# Tuning a minibinder against an archaeal PepSY domain-containing protein

Target sequence: MLDDLKEFLKEIGNVEGKYLVSCFYQDDNWKVDFFDSKEHKIYTYTKVEGKIVINKDDIFQKENKELEVLDIEKIKIGKLEALDKLSDPNGKMILILQVIDSKVVWNITIITPEFNILNTKINAENGEILNESKESIFSFKKSQ

Starting binder: NKAIAIVLALLDILEDSDGELDKESFEIIFERVKKLDDEIKEEIANLLRRFIVYSDNGELTNKAAVLIIIVTDLAEDFEDFIEDLLEAEE

Modelled complex:
Amino acid sequence: MLDDLKEFLKEIGNVEGKYLVSCFYQDDNWKVDFFDSKEHKIYTYTKVEGKIVINKDDIFQKENKELEVLDIEKIKIGKLEALDKLSDPNGKMILILQVIDSKVVWNITIITPEFNILNTKINAENGEILNESKESIFSFKKSQ
Amino acid sequence: NKAIAIVLALLDILEDSDGELDKESFEIIFERVKKLDDEIKEEIANLLRRFIVYSDNGELTNKAAVLIIIVTDLAEDFEDFIEDLLEAEE
């Protein structure tokens, strides 16, 4: 699984003037985001029917936000190894590689068949579980 | 832009619930998403992914990830389950 991300990044090649900031995995497909700090735009690369498709947009730009580079050399824990750290990794899911507090993090969200929301954050470099939570899809924190 | 307006409304609902997704908020979100065509749903998913990339609010980004799954992966069995659950609660 990590090898297919690295293979996809190799296929994209050098993206001059831009740097990787995040990767999204859903439905057996990667979407990878490159940030251009001069334009303040994100270029999303994905594969559709064997072809690389690039989507550029400039929505949700935030002033004074400089996005940190996602250093792929810090990704030591692959997707399957990250999922193995979850007690029940079953359901509809999205896996995100992103930088949180200067760490490369697997941010994993799952809606289980029992309709619980699982969220787990794992340090991609050492496999440490940074945060985890489980909630019903319906909140019922307070009745009277 | 319709997709932008919908995303901003969804994020406002999530902020008003103090980062928790209660039944009424979920029902509003689900009913609005259910009526959208596939092109708008995909545009909403793209906007939510951008929100996650730029955001430093961990609770909102977790909820945005849930919304992406709902918008992109509304299976009939998931949709039917939610409708049945909402009807059973009144």

All structures and binding effects described here are inferred by computation, not observed in experiments.

## Helix 4 and its neighbours

The first candidate is D73H, at a binder loop residue that forms a salt bridge with the target's K92 while sitting near its like-charged D27. It comes out behind the parent sequence (the best design so far) in the prediction. The binder shifts, and histidine hydrogen-bonds to D27 and touches Q26 and K92, which apparently doesn't repay the lost salt bridge. Only candidates that come out ahead are carried forward.

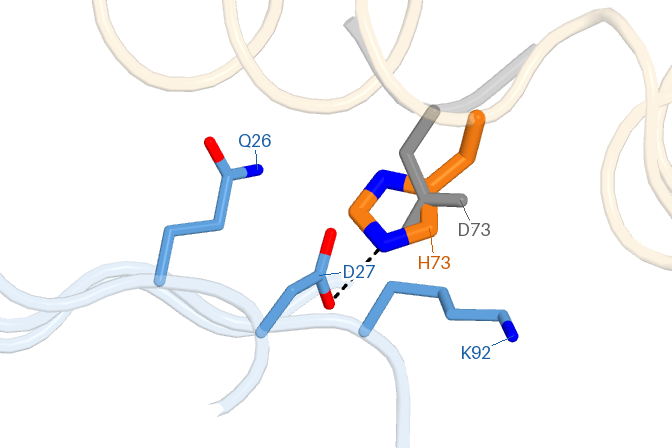
D73H beside the target's Q26, D27 and K92, with the old side chain gray, the new one orange and target residues blue. Throughout, dashed lines are the polar contacts of just the one model drawn; the description keeps to bonds found in a majority of the models.

I68L changes a helix 4 residue resting against the target's I94. Predicted binding is about the same. Leucine keeps I94 and adds F24 as the binder resettles, so either hydrophobic shape seems acceptable.

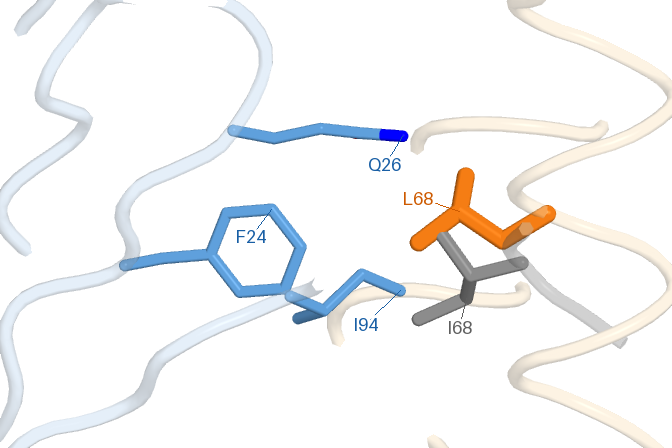
I68L with the target's F24, Q26 and I94.

Next is I52E/I69S/D73T/A75Y. I52 lies against the target's F24 and I96, I69 against K92, M93, I94, T109 and I111, and D73 pairs with K92, while A75 has no stable partner. This is expected to be a much weaker binder. E52 only grazes T109, S69 retains just I111, and T73 and Y75 hold nothing. Making hydrophobic contacts polar probably hurts, though the mutations can't be separated.

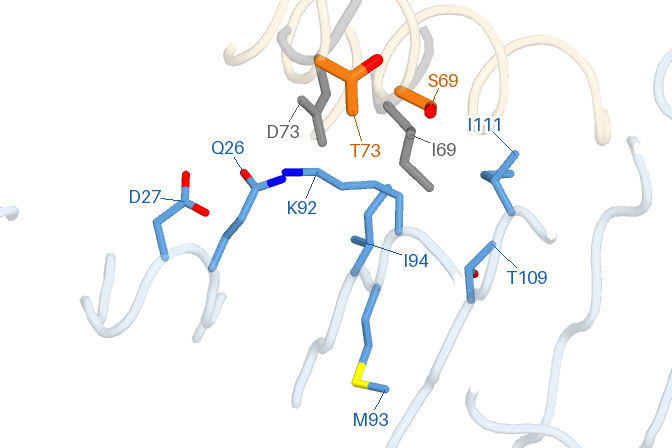
I69S and D73T near the target's K92, I94 and I111.

L11I alters a helix 1 residue that just brushes the target's F60. The prediction hardly moves. Isoleucine meets F60 more fully, but the binder's L47 loses the target's I59, perhaps cancelling any gain.

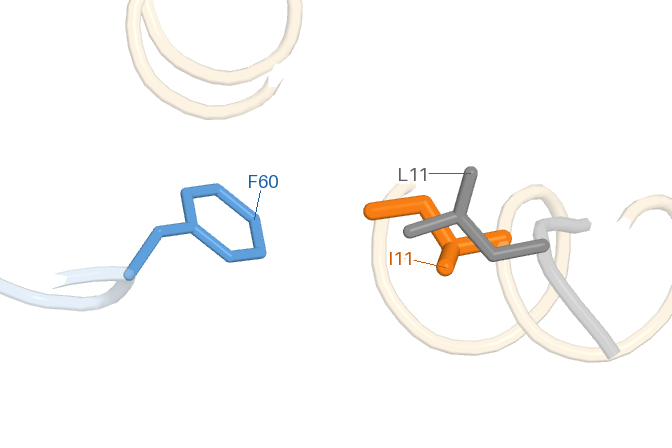
L11I beside the target's F60.

In L21V/L47Y/R49M/D73N, L21 starts out grazing the target's I137 and S139, L47 touches I59 and F60, R49 lies along F24 and K31, and D73 pairs with K92. The candidate comes out behind in the prediction. V21 gains F140 and a backbone hydrogen bond to F138, Y47 hydrogen-bonds to D57, and M49 keeps the arginine's neighbours. However, N73 loses K92 and the binder's R50 loses its salt bridge to D33, so the missing charge pairs may outweigh the additions.

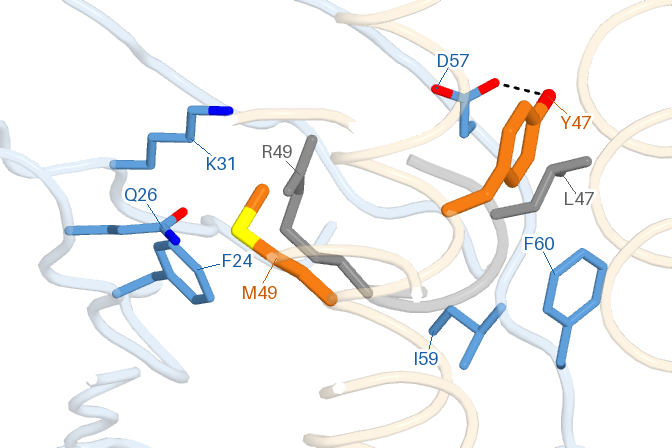
R49M and L47Y with the target's F24, K31, D57 and F60.

I70N replaces a helix 4 residue in only faint contact with the target's I111. The result is expected to be a far weaker binder. Asparagine finds no partner and the binder moves. So small a lost contact doesn't explain this; I70 may support the binder's own fold.

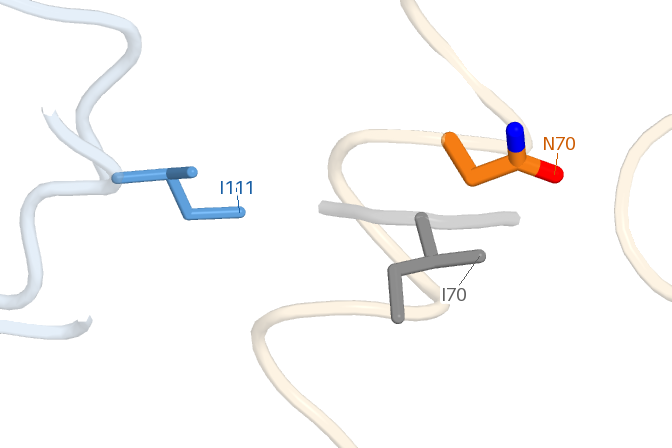
I70N near the target's I111.

I69V shortens the side chain nestled among the target's K92, M93, I94, T109 and I111. The prediction puts it behind the parent sequence. Valine reaches only K92 and I111, suggesting that this spot needs isoleucine's full shape as well as its hydrophobicity.

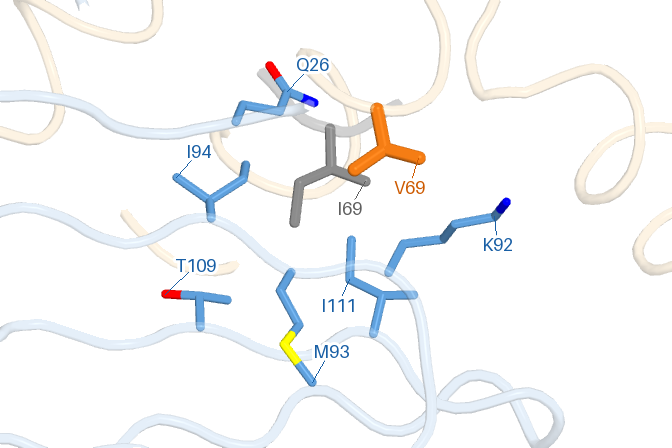
I69V among the target's K92, M93, I94, T109 and I111.

## Helix 3 and the surrounding contacts

L21F enlarges the loop residue that skims the target's I137 and S139. It finishes level in the prediction. The ring finds I117 instead, so extra bulk alone seems to buy little here.

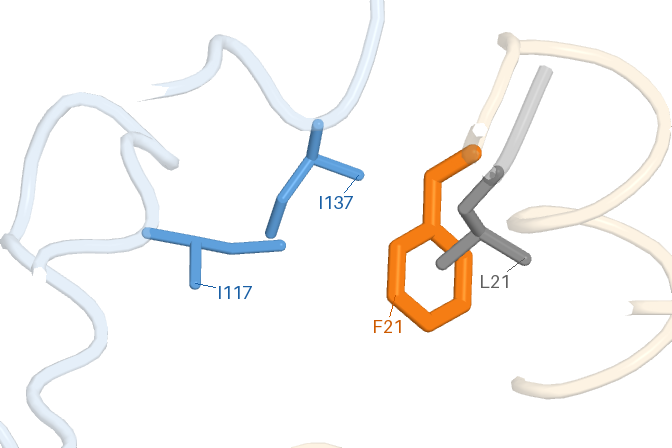
L21F with the target's I117 and I137.

L8S/F26M/Y54L/F78L mostly trades away aromatics. L8 brushes the target's F60, F26 meets I137 and F138, Y54 sits among F35, I42, F60, Q61 and L67, and F78 touches I111 and F115. Binding is expected to stay about the same. S8 lets go, M26 keeps F138, and L78 only skims F115. L54 retains I42, Q61 and L67 and adds a backbone hydrogen bond to K65. The remaining hydrophobic contact may suffice, although opposing effects could be hidden.

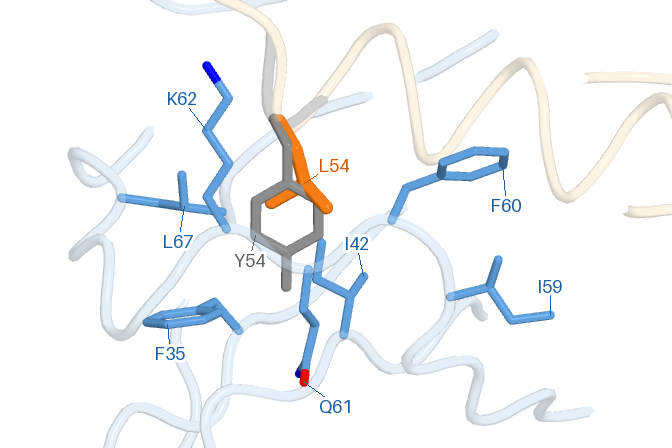
Y54L near the target's F35, I42, F60, Q61 and L67.

L47W/I52T/I69L/F81L changes the residues facing, respectively, the target's I59 and F60, its F24 and I96, the patch around I94, and F115. It comes out far behind in the prediction. W47 keeps F60 and L81 keeps F115, but T52 scarcely reaches I96 and L69 loses M93 and T109. The binder's R50 also gives up D33 and T44. Poorer packing at 52 and 69 is a plausible cause, though neither is isolated.

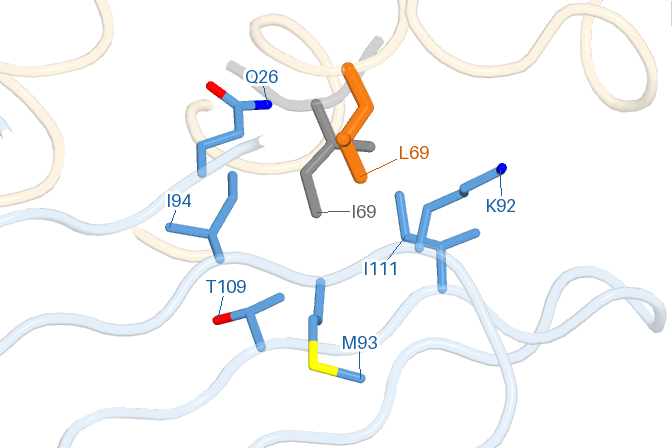
I69L with the target's K92, M93, I94, T109 and I111.

Then comes I4M/R49F/D73E/F81Y, where I4 touches the target's I59, R49 its F24 and K31, D73 its K92 and F81 its F115. This is expected to be a weaker binder. M4 moves to F60, F49 lies against F24, Q26 and I94, and Y81 adds P113. E73 misses K92 yet stays near the negative D27, so keeping the charge doesn't guarantee the salt bridge. Losing that pair or the arginine could account for the drop.

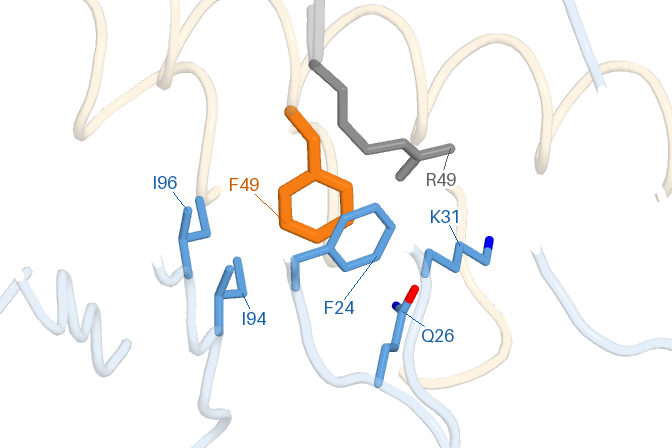
R49F with the target's F24, Q26, K31 and I94.

R49M on its own removes the positive charge beside the target's F24 and like-charged K31. Predicted binding is much weaker. Methionine keeps F24, but the binder shifts and its F26 loses the target's I137. In several other candidates arginine pairs with the target's D33, so it may help position helix 3. The milder loss in the earlier combination containing R49M suggests that context matters.

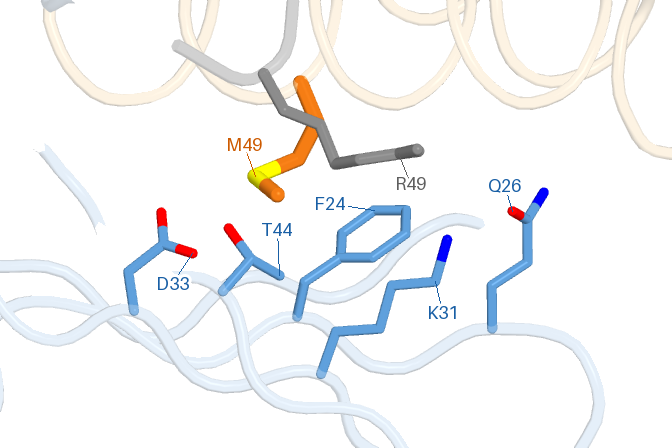
R49M near the target's F24, K31, D33 and T44.

E42Q neutralizes a helix 3 residue on the fringe of the target's K31. The prediction is essentially unchanged. Glutamine makes no lasting contact, and the original one was probably too slight to matter.

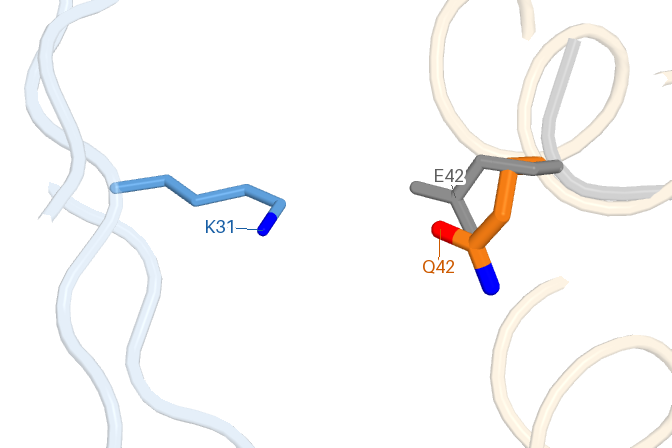
E42Q beside the target's K31.

I52N puts an amide where isoleucine covers the target's F24 and I96. It comes out behind in the prediction. Asparagine engages neither and the binder shifts, consistent with this nonpolar strand surface wanting a hydrophobic partner.

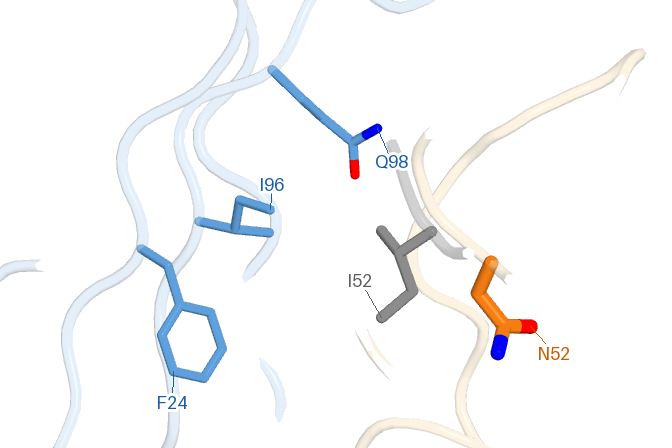
I52N with the target's F24, I96 and Q98.

E20Q/I52H/Y54F/F78L revisits that site. E20 hydrogen-bonds to the target's S139 and pairs with K141, I52 covers F24 and I96, Y54 sits in the patch around I42 and L67, and F78 meets I111 and F115. A weaker binder is expected. Q20 only brushes S139, H52 keeps just I96, F54 settles among V21, D33, I42, I59 and L67, and L78 detaches. Since F78L also appears in a neutral candidate, the changes at 20 and 52 are likelier suspects.

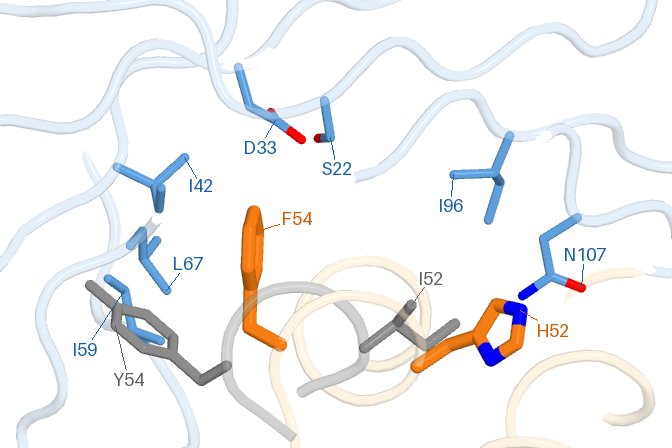
Y54F and I52H near the target's D33, I42, L67 and I96.

## Around the target's C-terminal loop

In S17A/L21P/E24K/K63I, only L21 has any hold on the target beforehand, a faint one on I137 and S139. The candidate comes out ahead in the prediction and becomes the parent sequence. P21 lies against the target's F138 and F140, and I63 also meets F140, while A17 and K24 make no stable contact. As the binder shifts, its R49 pairs with the target's D33, and its E42 and N46 engage K31. Hydrophobic cover for the loop's phenylalanines is a likely benefit, but no single mutation can be credited.

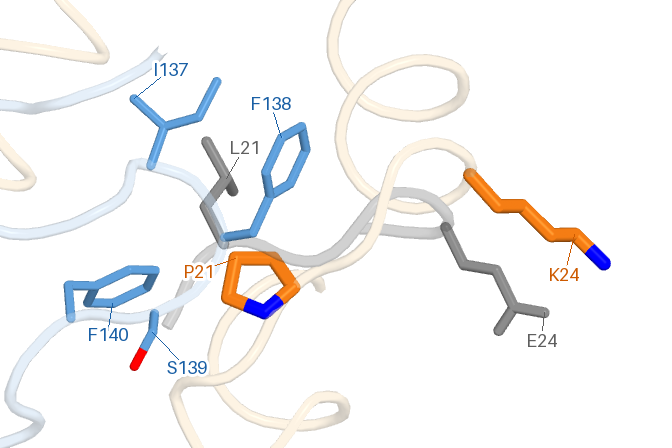
L21P and E24K with the target's I137, F138, S139 and F140, the old binder laid onto the new pose.

L85Y alters a helix 5 residue that, in the new parent sequence, rests against the target's K92, I111 and F115. It is expected to be a weaker binder. Tyrosine merely grazes F138, and the binder moves, breaking the pairing of its R49 with the target's D33. The ring may be too bulky for leucine's niche.

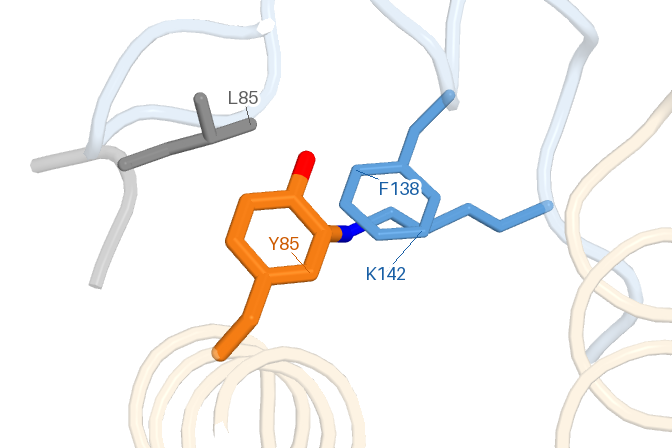
L85Y near the target's F138 and K142, the old binder laid onto the new pose.

F26Y adds a hydroxyl to the helix 2 ring lying against the target's I137 and F138. The prediction puts it ahead, and it is kept. Tyrosine preserves both contacts and hydrogen-bonds to the backbone of I137, which likely secures the loop without sacrificing packing.

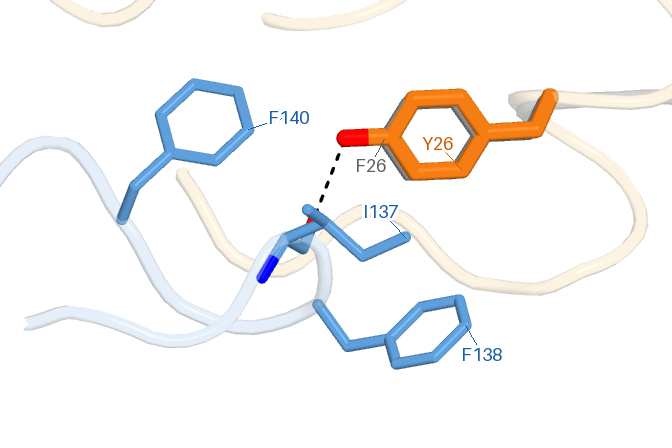
F26Y with the target's I137, F138 and F140.

## What the target wants

The best design carries S17A/L21P/E24K/F26Y/K63I. It is expected to be a much stronger binder than the starting design, and its interface is modelled with confidence.

Final binder: NKAIAIVLALLDILEDADGEPDKKSYEIIFERVKKLDDEIKEEIANLLRRFIVYSDNGELTNIAAVLIIIVTDLAEDFEDFIEDLLEAEE

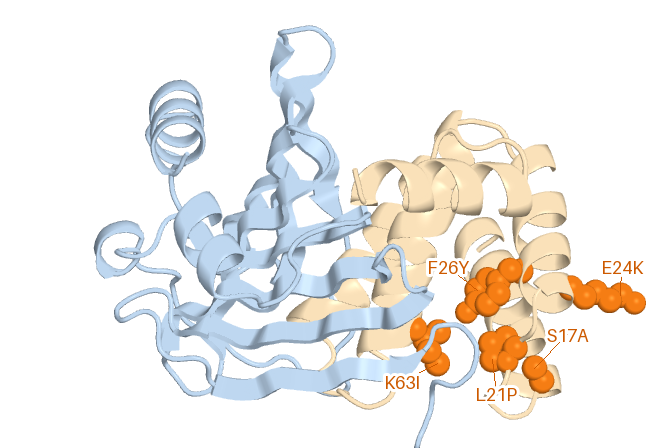
The final complex, with the target pale blue, the binder pale orange and side chains that differ from the start as orange spheres.

The predictions favor a well-fitted hydrophobic centre: isoleucine at binder position 69 against the target's I94 and I111, and leucine at 85 against I111 and F115. Binder positions 52 and 70 also prefer isoleucine to the replacements tried, though neither is a steady contact in the final model.

At the target's C-terminal loop, they favor the binder's Y26, which offers both a ring and a hydrogen bond, and, as part of a group, P21 and I63 against F140. Among charges, they favor the binder's R49 facing the target's D33, and its D73 facing K92.

Binder positions 11, 42 and 68 appear to tolerate conservative swaps. The changes to avoid are polar residues at 52 or 70, a shorter or reshaped side chain at 69, tyrosine at 85, and replacing R49 or D73.